Mutating a minibinder against an archaeal ATP-NAD kinase

The binder covered a patch near the C-terminus of an archaeal ATP-NAD kinase sequence, where the end of a helix led into strands and loops bearing both hydrophobic and positively charged side chains. Binding was never measured, and all structures and outcomes here came from computational prediction.

Target sequence: MKEEIAEHIAEVMKEEENTLFILGSGSTLYRIGKKIGIDKTLLGIDAVYRMKQVGKDLDEKGLLELIERYRKAKLVVSPIGAQGFILGRGNLQISPEVVRRIGIENIIVVATPSKLSSTPFLRVDTGDEELDREFYQKRYMIVVTGYRIMKAVKIQ

Starting binder, 75 residues: MEKFEEKVKKILRESEDEIIRRFRESDSDDEDGALSIILELLAEDNGSLEFSLDGLRFLKKLAKTLVRVFKEQQQ

The binder's second helix lay against target Lys138, Arg139 and Tyr140. Binder residues 49 to 53, spanning a short strand, made backbone hydrogen bonds with target Ala152, Met150 and Arg148, and its third helix reached target Ile142. Each round mutated the best design so far, called the incumbent.

Round 1 put asparagine in place of Asp32, which grazed target Lys138, and isoleucine in place of Glu50, a strand residue resting on target Ile149. Predicted binding was essentially unchanged, and the incumbent stayed. Asn32 still grazed the lysine, while Ile50 lay against target Lys151. The pair of negative charges seemed dispensable in this design.

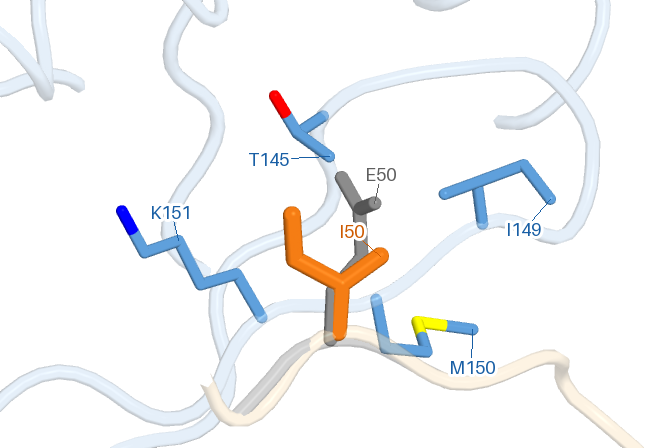
Isoleucine (orange, new) in place of Glu50 (gray, old), with target Thr145, Ile149, Met150 and Lys151 in blue. The close-ups each come from a single predicted structure, whose polar contacts are dashed; only those that persist from model to model count as bonds in the text.

Round 2 tried alanine in place of Ser36, a second-helix residue hydrogen-bonded to the backbone of target Lys138. Predicted binding improved, and this became the incumbent. Ala36 sat against target Arg139, binder Asp32 gained a salt bridge to target Lys138, and binder Leu49 settled onto target Tyr140 and Ala152. Alanine favors helices and is easier to bury than serine, which may have outweighed the lost hydrogen bond.

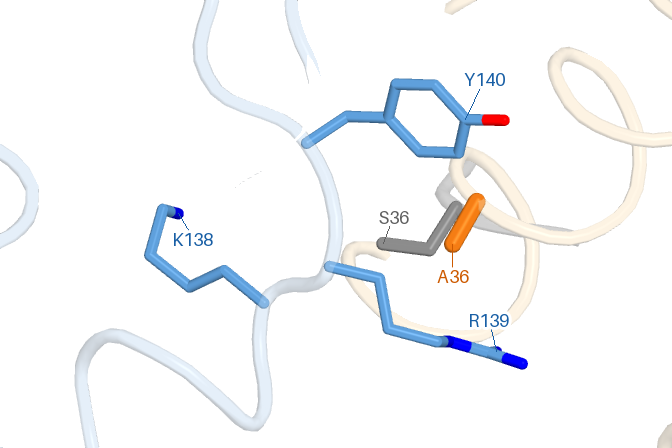
Alanine in place of Ser36, with target Lys138, Arg139 and Tyr140.

Round 3 combined phenylalanine in place of Leu39, which touched target Tyr140 and Ala152 from the second helix, with serine in place of Gly47, a loop residue without lasting target contact. The pair was predicted to be advantageous and was kept. Phe39 additionally reached target Ile142, although binder Phe51 lost that contact and Leu49 lost its recent packing. Ser47 stayed off the target. The ring may have filled the hydrophobic patch better, but neither mutation was tested alone.

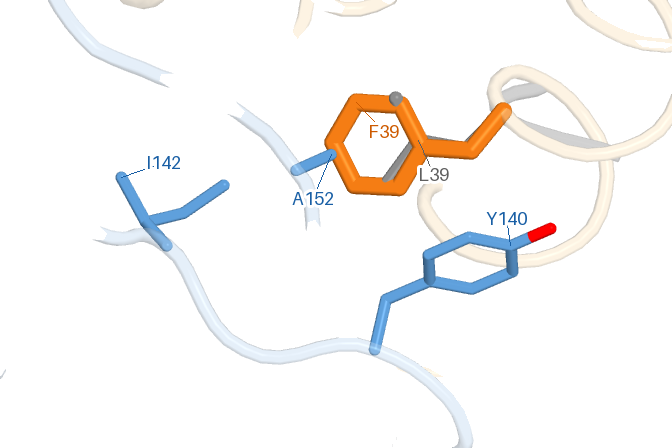
Phenylalanine in place of Leu39, with target Tyr140, Ile142 and Ala152.

Round 4 put leucine in place of Phe51, whose backbone paired with target Met150 along the strand. This was predicted to weaken binding and was dropped. The pairing survived, and binder Ser48 and Glu50 picked up target Val153 and Lys151, but binder Gly33 lost a backbone hydrogen bond to target Arg139. A smaller side chain may have let the binder shift.

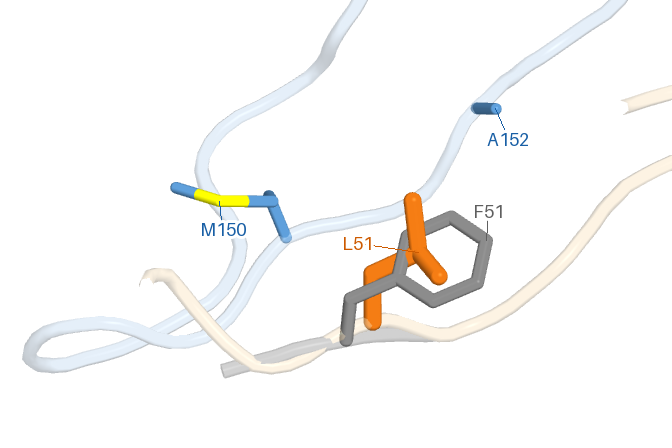
Leucine in place of Phe51, with target Met150 and Ala152.

In round 5, phenylalanine went in place of Leu49, a loop residue sharing a backbone hydrogen bond with target Ala152. Predicted binding was greatly reduced, so leucine stayed. Phe49 kept the bond and leaned on that alanine, while binder Phe51 gained packing against target Ile142, Met150 and Lys151. These contacts did not explain the loss.

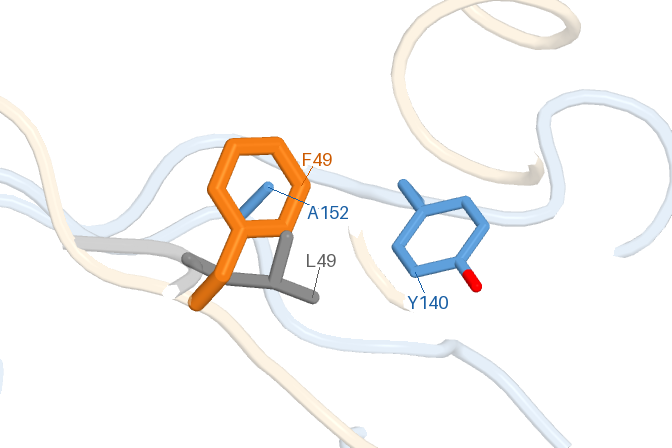
Phenylalanine in place of Leu49, with target Tyr140 and Ala152.

Round 6 tested phenylalanine in place of Leu53, a third-helix residue that lay against target Arg148 and Met150 and bonded to the arginine's backbone. By the model, the variant was less likely to bind, and it was discarded. Phe53 made the same contacts, leaving the cause unclear, though a rigid ring may have fitted less comfortably.

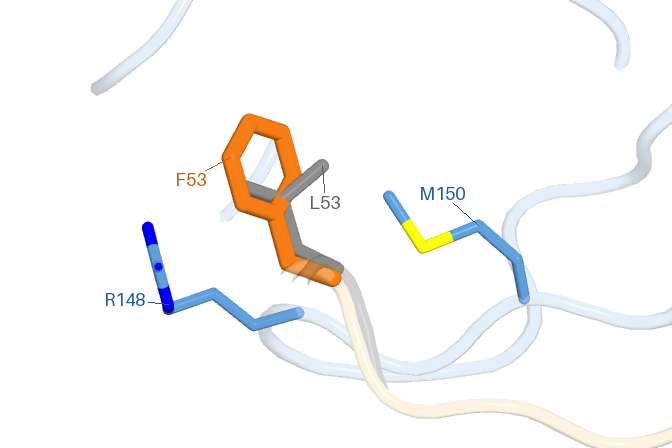
Phenylalanine in place of Leu53, with target Arg148 and Met150.

Round 7 put aspartate in place of Glu40, which formed a salt bridge with target Arg139 and touched Tyr140 from the second helix, and valine in place of Leu49, the backbone partner of target Ala152. The combination was predicted to be damaging and was set aside. Both positions kept their contacts, and Asp40 added a hydrogen bond to target Tyr140. Binder Ala36 and Phe51 gained packing, while the Gly33 bond disappeared. Either mutation could have been responsible.

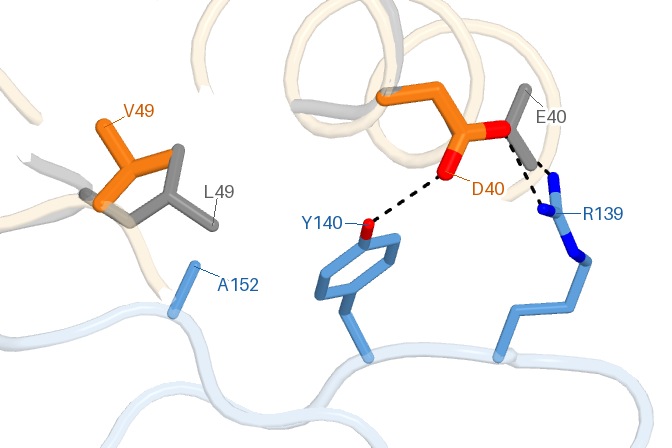
Valine in place of Leu49 and aspartate in place of Glu40, with target Arg139, Tyr140 and Ala152.

Round 8 tried tyrosine in place of Leu49, again at the backbone link to target Ala152. Predicted binding fell sharply, and the incumbent stood. Tyr49 lost that link and only brushed target Met150 and Lys151. The binder's Gly33 bond also went, although Glu50 bonded to target Thr145 and Phe51 gained packing. Together with round 5, this suggested that the loop accommodated aromatic rings poorly at this position.

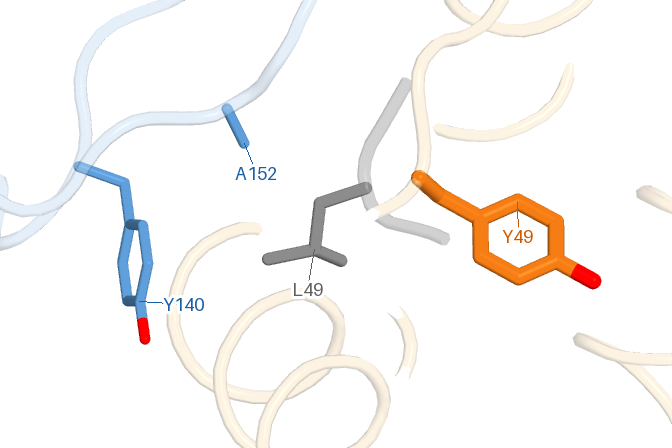
Tyrosine in place of Leu49, with target Tyr140 and Ala152.

Round 9 put glutamate in place of Asp32 and aspartate in place of Glu40, the salt-bridge partners of target Lys138 and Arg139 respectively. The mutations were predicted to be tolerated, without clear gain, and were not kept. Both bridges persisted, Glu32 lay along the lysine, and Asp40 bonded to target Tyr140, while the binder's Gly33 bond was lost. Conserving both charges may have kept the effect small.

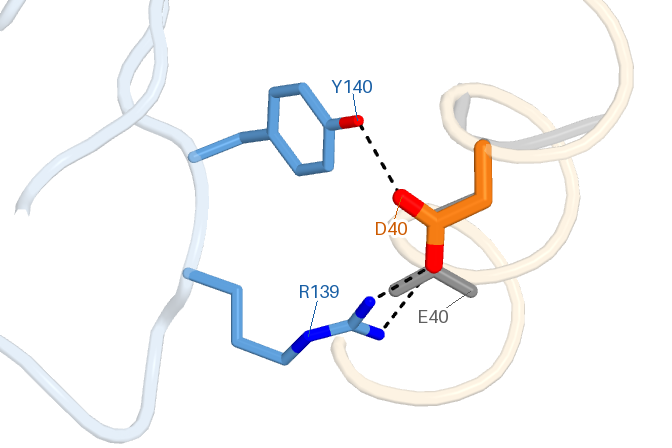
Aspartate in place of Glu40, with target Arg139 and Tyr140.

Round 10 paired aspartate in place of Glu40, still against target Arg139 and Tyr140, with glutamate in place of Leu62, a third-helix residue off the interface. This was predicted to strengthen binding, and both mutations entered the incumbent. Asp40 held the salt bridge and hydrogen-bonded to the tyrosine. Binder Phe51 gained packing against target Ile142, Met150 and Lys151, and Gly33 lost its bond. Glu62 made no lasting target contact but might have acted through the binder's fold or overall charge. Since earlier pairs containing Asp40 had brought no gain, aspartate alone could not be credited.

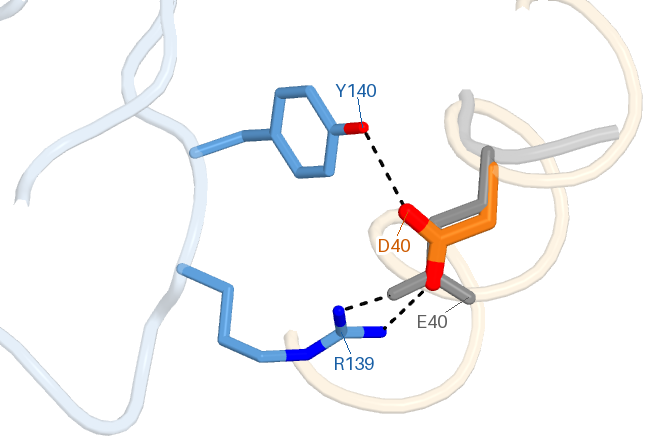
Aspartate in place of Glu40, beside target Arg139 and Tyr140.

Round 11 introduced proline in place of Asp27, a loop residue with no stable target contact, and valine in place of Leu49, which now both touched and bonded to target Ala152. Predicted binding was reduced, and neither was kept. Pro27 skimmed target Gln137, and Val49 retained leucine's contacts. Valine had now appeared in two unfavorable pairs, hinting that branching near the backbone suited this position poorly, though it was never isolated.

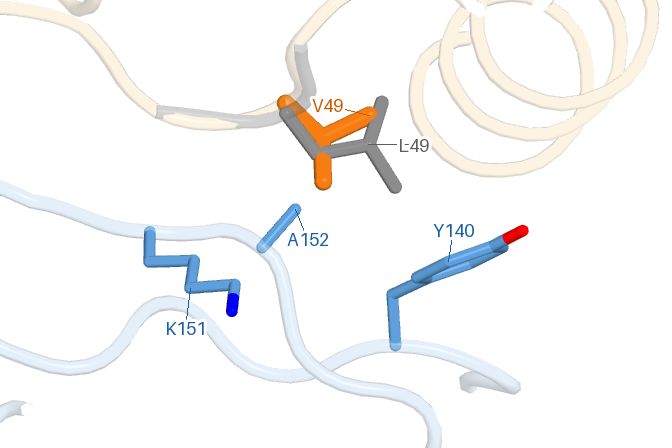
Valine in place of Leu49, with target Tyr140, Lys151 and Ala152.

Round 12 tested only glutamate in place of Asp32, the second-helix partner of target Lys138. With predicted binding about the same, the incumbent remained. Glu32 kept the salt bridge and added packing against the lysine, so either acid apparently had enough reach.

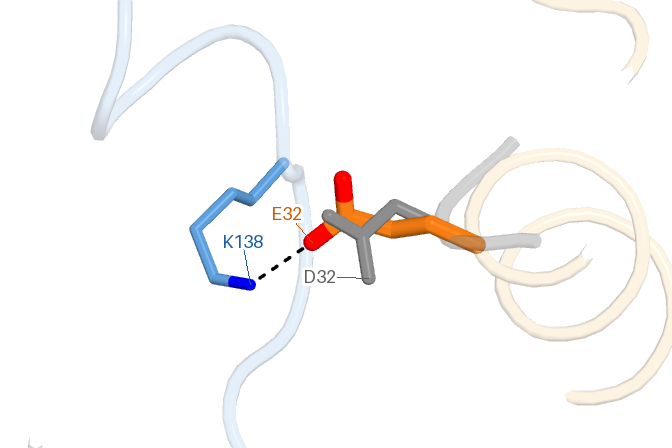
Glutamate in place of Asp32, with target Lys138.

Round 13 put methionine in place of Ala34, a second-helix residue clear of the target, and aspartate in place of Glu50, which rested on target Ile149. The pair was predicted to be neutral and was not adopted. Met34 stayed clear, while Asp50 turned to target Lys151 and formed a salt bridge. Surface ion pairs compete with water, which may be why this one brought no evident benefit.

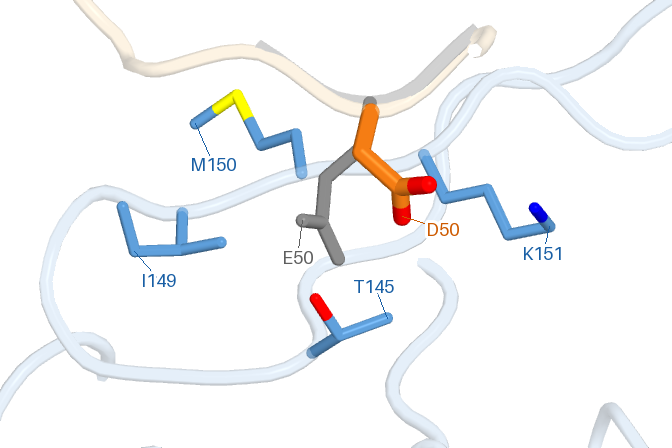
Aspartate in place of Glu50, with target Thr145, Ile149, Met150 and Lys151.

Round 14 brought leucine in place of Phe51, by now nestled among target Ile142, Met150, Lys151 and Ala152, and threonine in place of Ser52, which lightly touched target Arg148, Ile149 and Met150. The model rated the variant less likely to bind, and it was dropped. Leu51 retained only the backbone bond to target Met150, and Thr52 remained marginal. New contacts elsewhere, including a salt bridge from binder Asp54 to target Arg148, apparently could not make up for the ring.

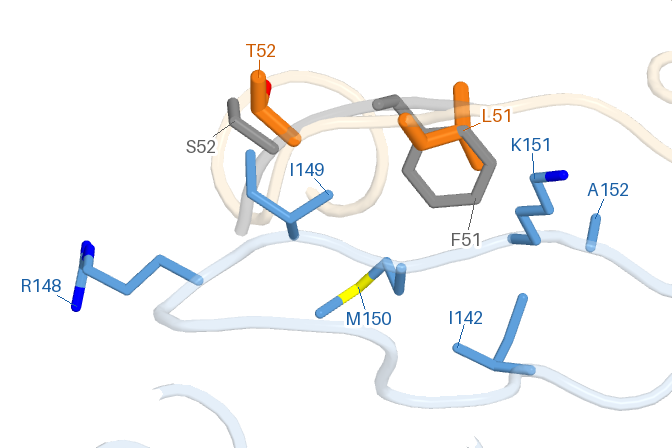
Leucine in place of Phe51 and threonine in place of Ser52, with target Ile142 and Arg148 through Ala152.

In round 15, leucine in place of Phe51 was tried alone, at the same site among the target's strands. Predicted binding was reduced, and phenylalanine stayed. The packing at position 51 again vanished while the backbone bond held, and binder Ser48 and Glu50 met target Val153 and Lys151. Leucine alone therefore seemed sufficient to account for round 14.

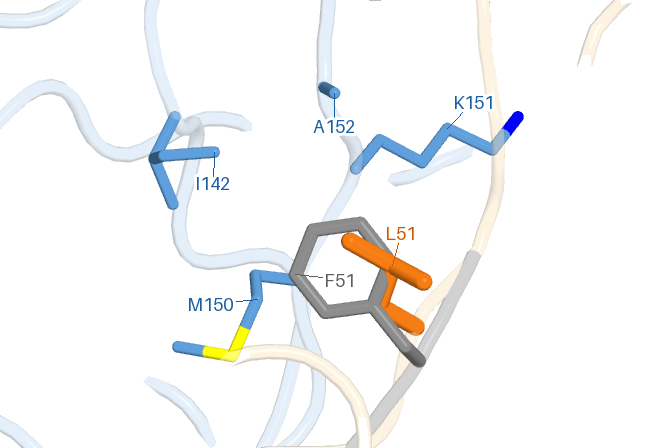
Leucine in place of Phe51, with target Ile142, Met150, Lys151 and Ala152.

Round 16 put glutamine in place of Lys60, a third-helix residue without a regular target partner. Predicted binding was effectively unchanged, and lysine was retained. Gln60 found no partner either, consistent with a position outside the interface.

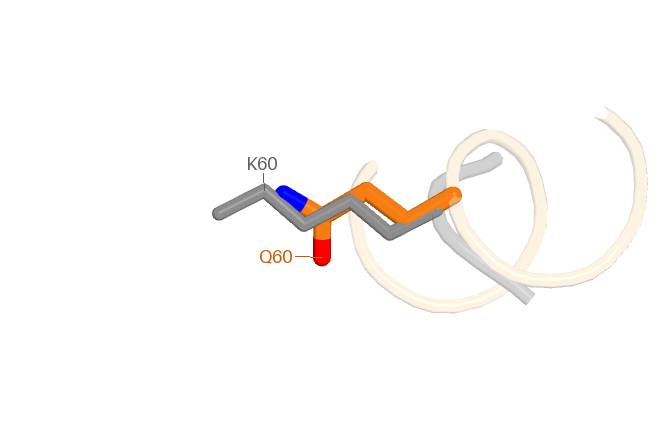
Glutamine in place of Lys60, with no target residue near enough to draw.

Round 17 tried tryptophan in place of Phe39, which lay against target Tyr140, Ile142 and Ala152. The mutation was predicted to be severely damaging and was rejected. Trp39 touched the same residues, so the contacts offered no explanation. Its double ring may have been too large for a space that accepted leucine and phenylalanine.

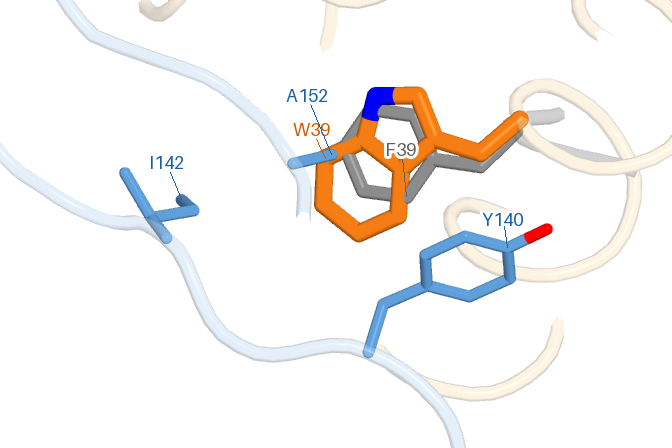
Tryptophan in place of Phe39, with target Tyr140, Ile142 and Ala152.

Round 18 combined glutamine in place of Asp40, the partner of target Arg139 and Tyr140, with leucine in place of Phe51, which covered target Ile142 and Met150 through Ala152. This was predicted to weaken binding greatly, and the incumbent held. Gln40 rested on the tyrosine without the salt bridge or hydrogen bond, and Leu51 kept only its backbone bond. The drop exceeded that for Leu51 alone, suggesting that the acid at position 40 mattered.

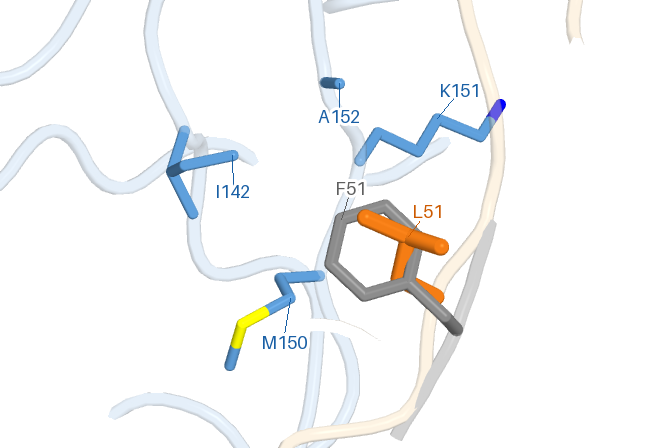
Leucine in place of Phe51, beside target Ile142, Met150, Lys151 and Ala152.

Round 19 put methionine in place of Leu53, which contacted target Arg148 and Met150, and glutamine in place of Arg57, whose positive charge sat near that same arginine. Together they were predicted to be tolerated, but did not displace the incumbent. Met53 preserved leucine's contacts, Gln57 had no lasting ones, and binder Asp54 formed a salt bridge with target Arg148. Flexible methionine seemed an adequate substitute, and removing the like charge gave no net gain in this pairing.

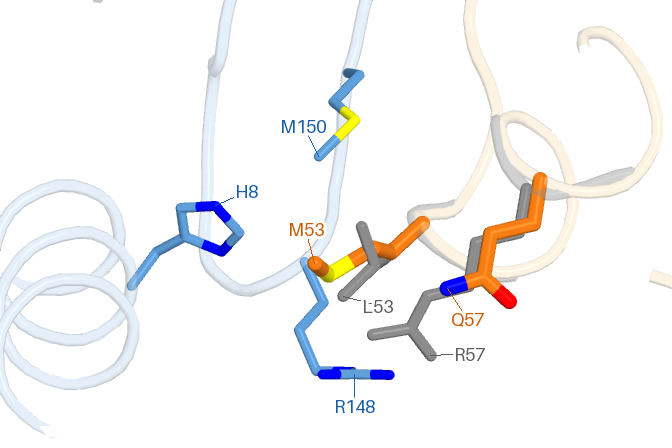
Methionine in place of Leu53 and glutamine in place of Arg57, with target His8, Arg148 and Met150.

The best design overall was the incumbent from round 10, carrying Ala36, Phe39, Asp40, Ser47 and Glu62. Its predicted binding was greatly improved over the start, and its interface was modelled with confidence.

Final binder: MEKFEEKVKKILRESEDEIIRRFRESDSDDEDGALAIIFDLLAEDNSSLEFSLDGLRFLKKEAKTLVRVFKEQQQ

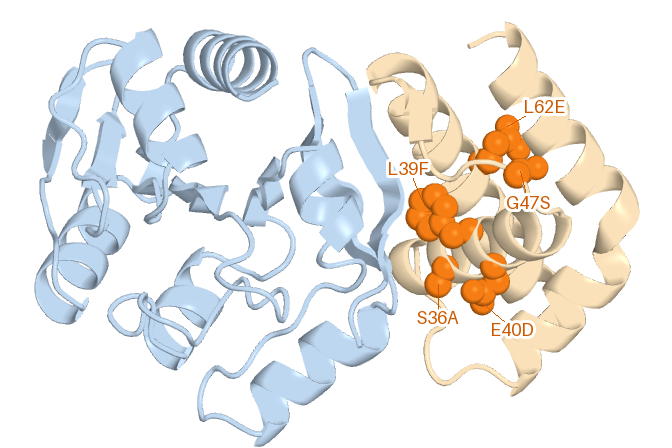
The whole final complex, with the target pale blue, the binder pale orange and side chains differing from the start as orange spheres.

Against this target, the predictions favored a binder whose backbone at positions 49, 51 and 53 paired with target Ala152, Met150 and Arg148, supported by hydrophobic side chains of closely matched size. The best arrangement had phenylalanine at 39 against target Tyr140, Ile142 and Ala152, phenylalanine at 51 over target Ile142 and Met150, and leucine at 49. Leucine, or apparently methionine, suited 53, and the unmutated Leu56 also covered the hydrophobic patch. Along the second helix, the predictions favored a small alanine at 36 and an acid at 40 facing target Arg139, while either acid served at 32 opposite target Lys138. Binder positions 34, 50, 57 and 60 tolerated the mutations tried. The predictions disfavored aromatic rings at 49 and 53, tryptophan at 39 and leucine at 51, and, less certainly, valine at 49 and loss of the charge at 40.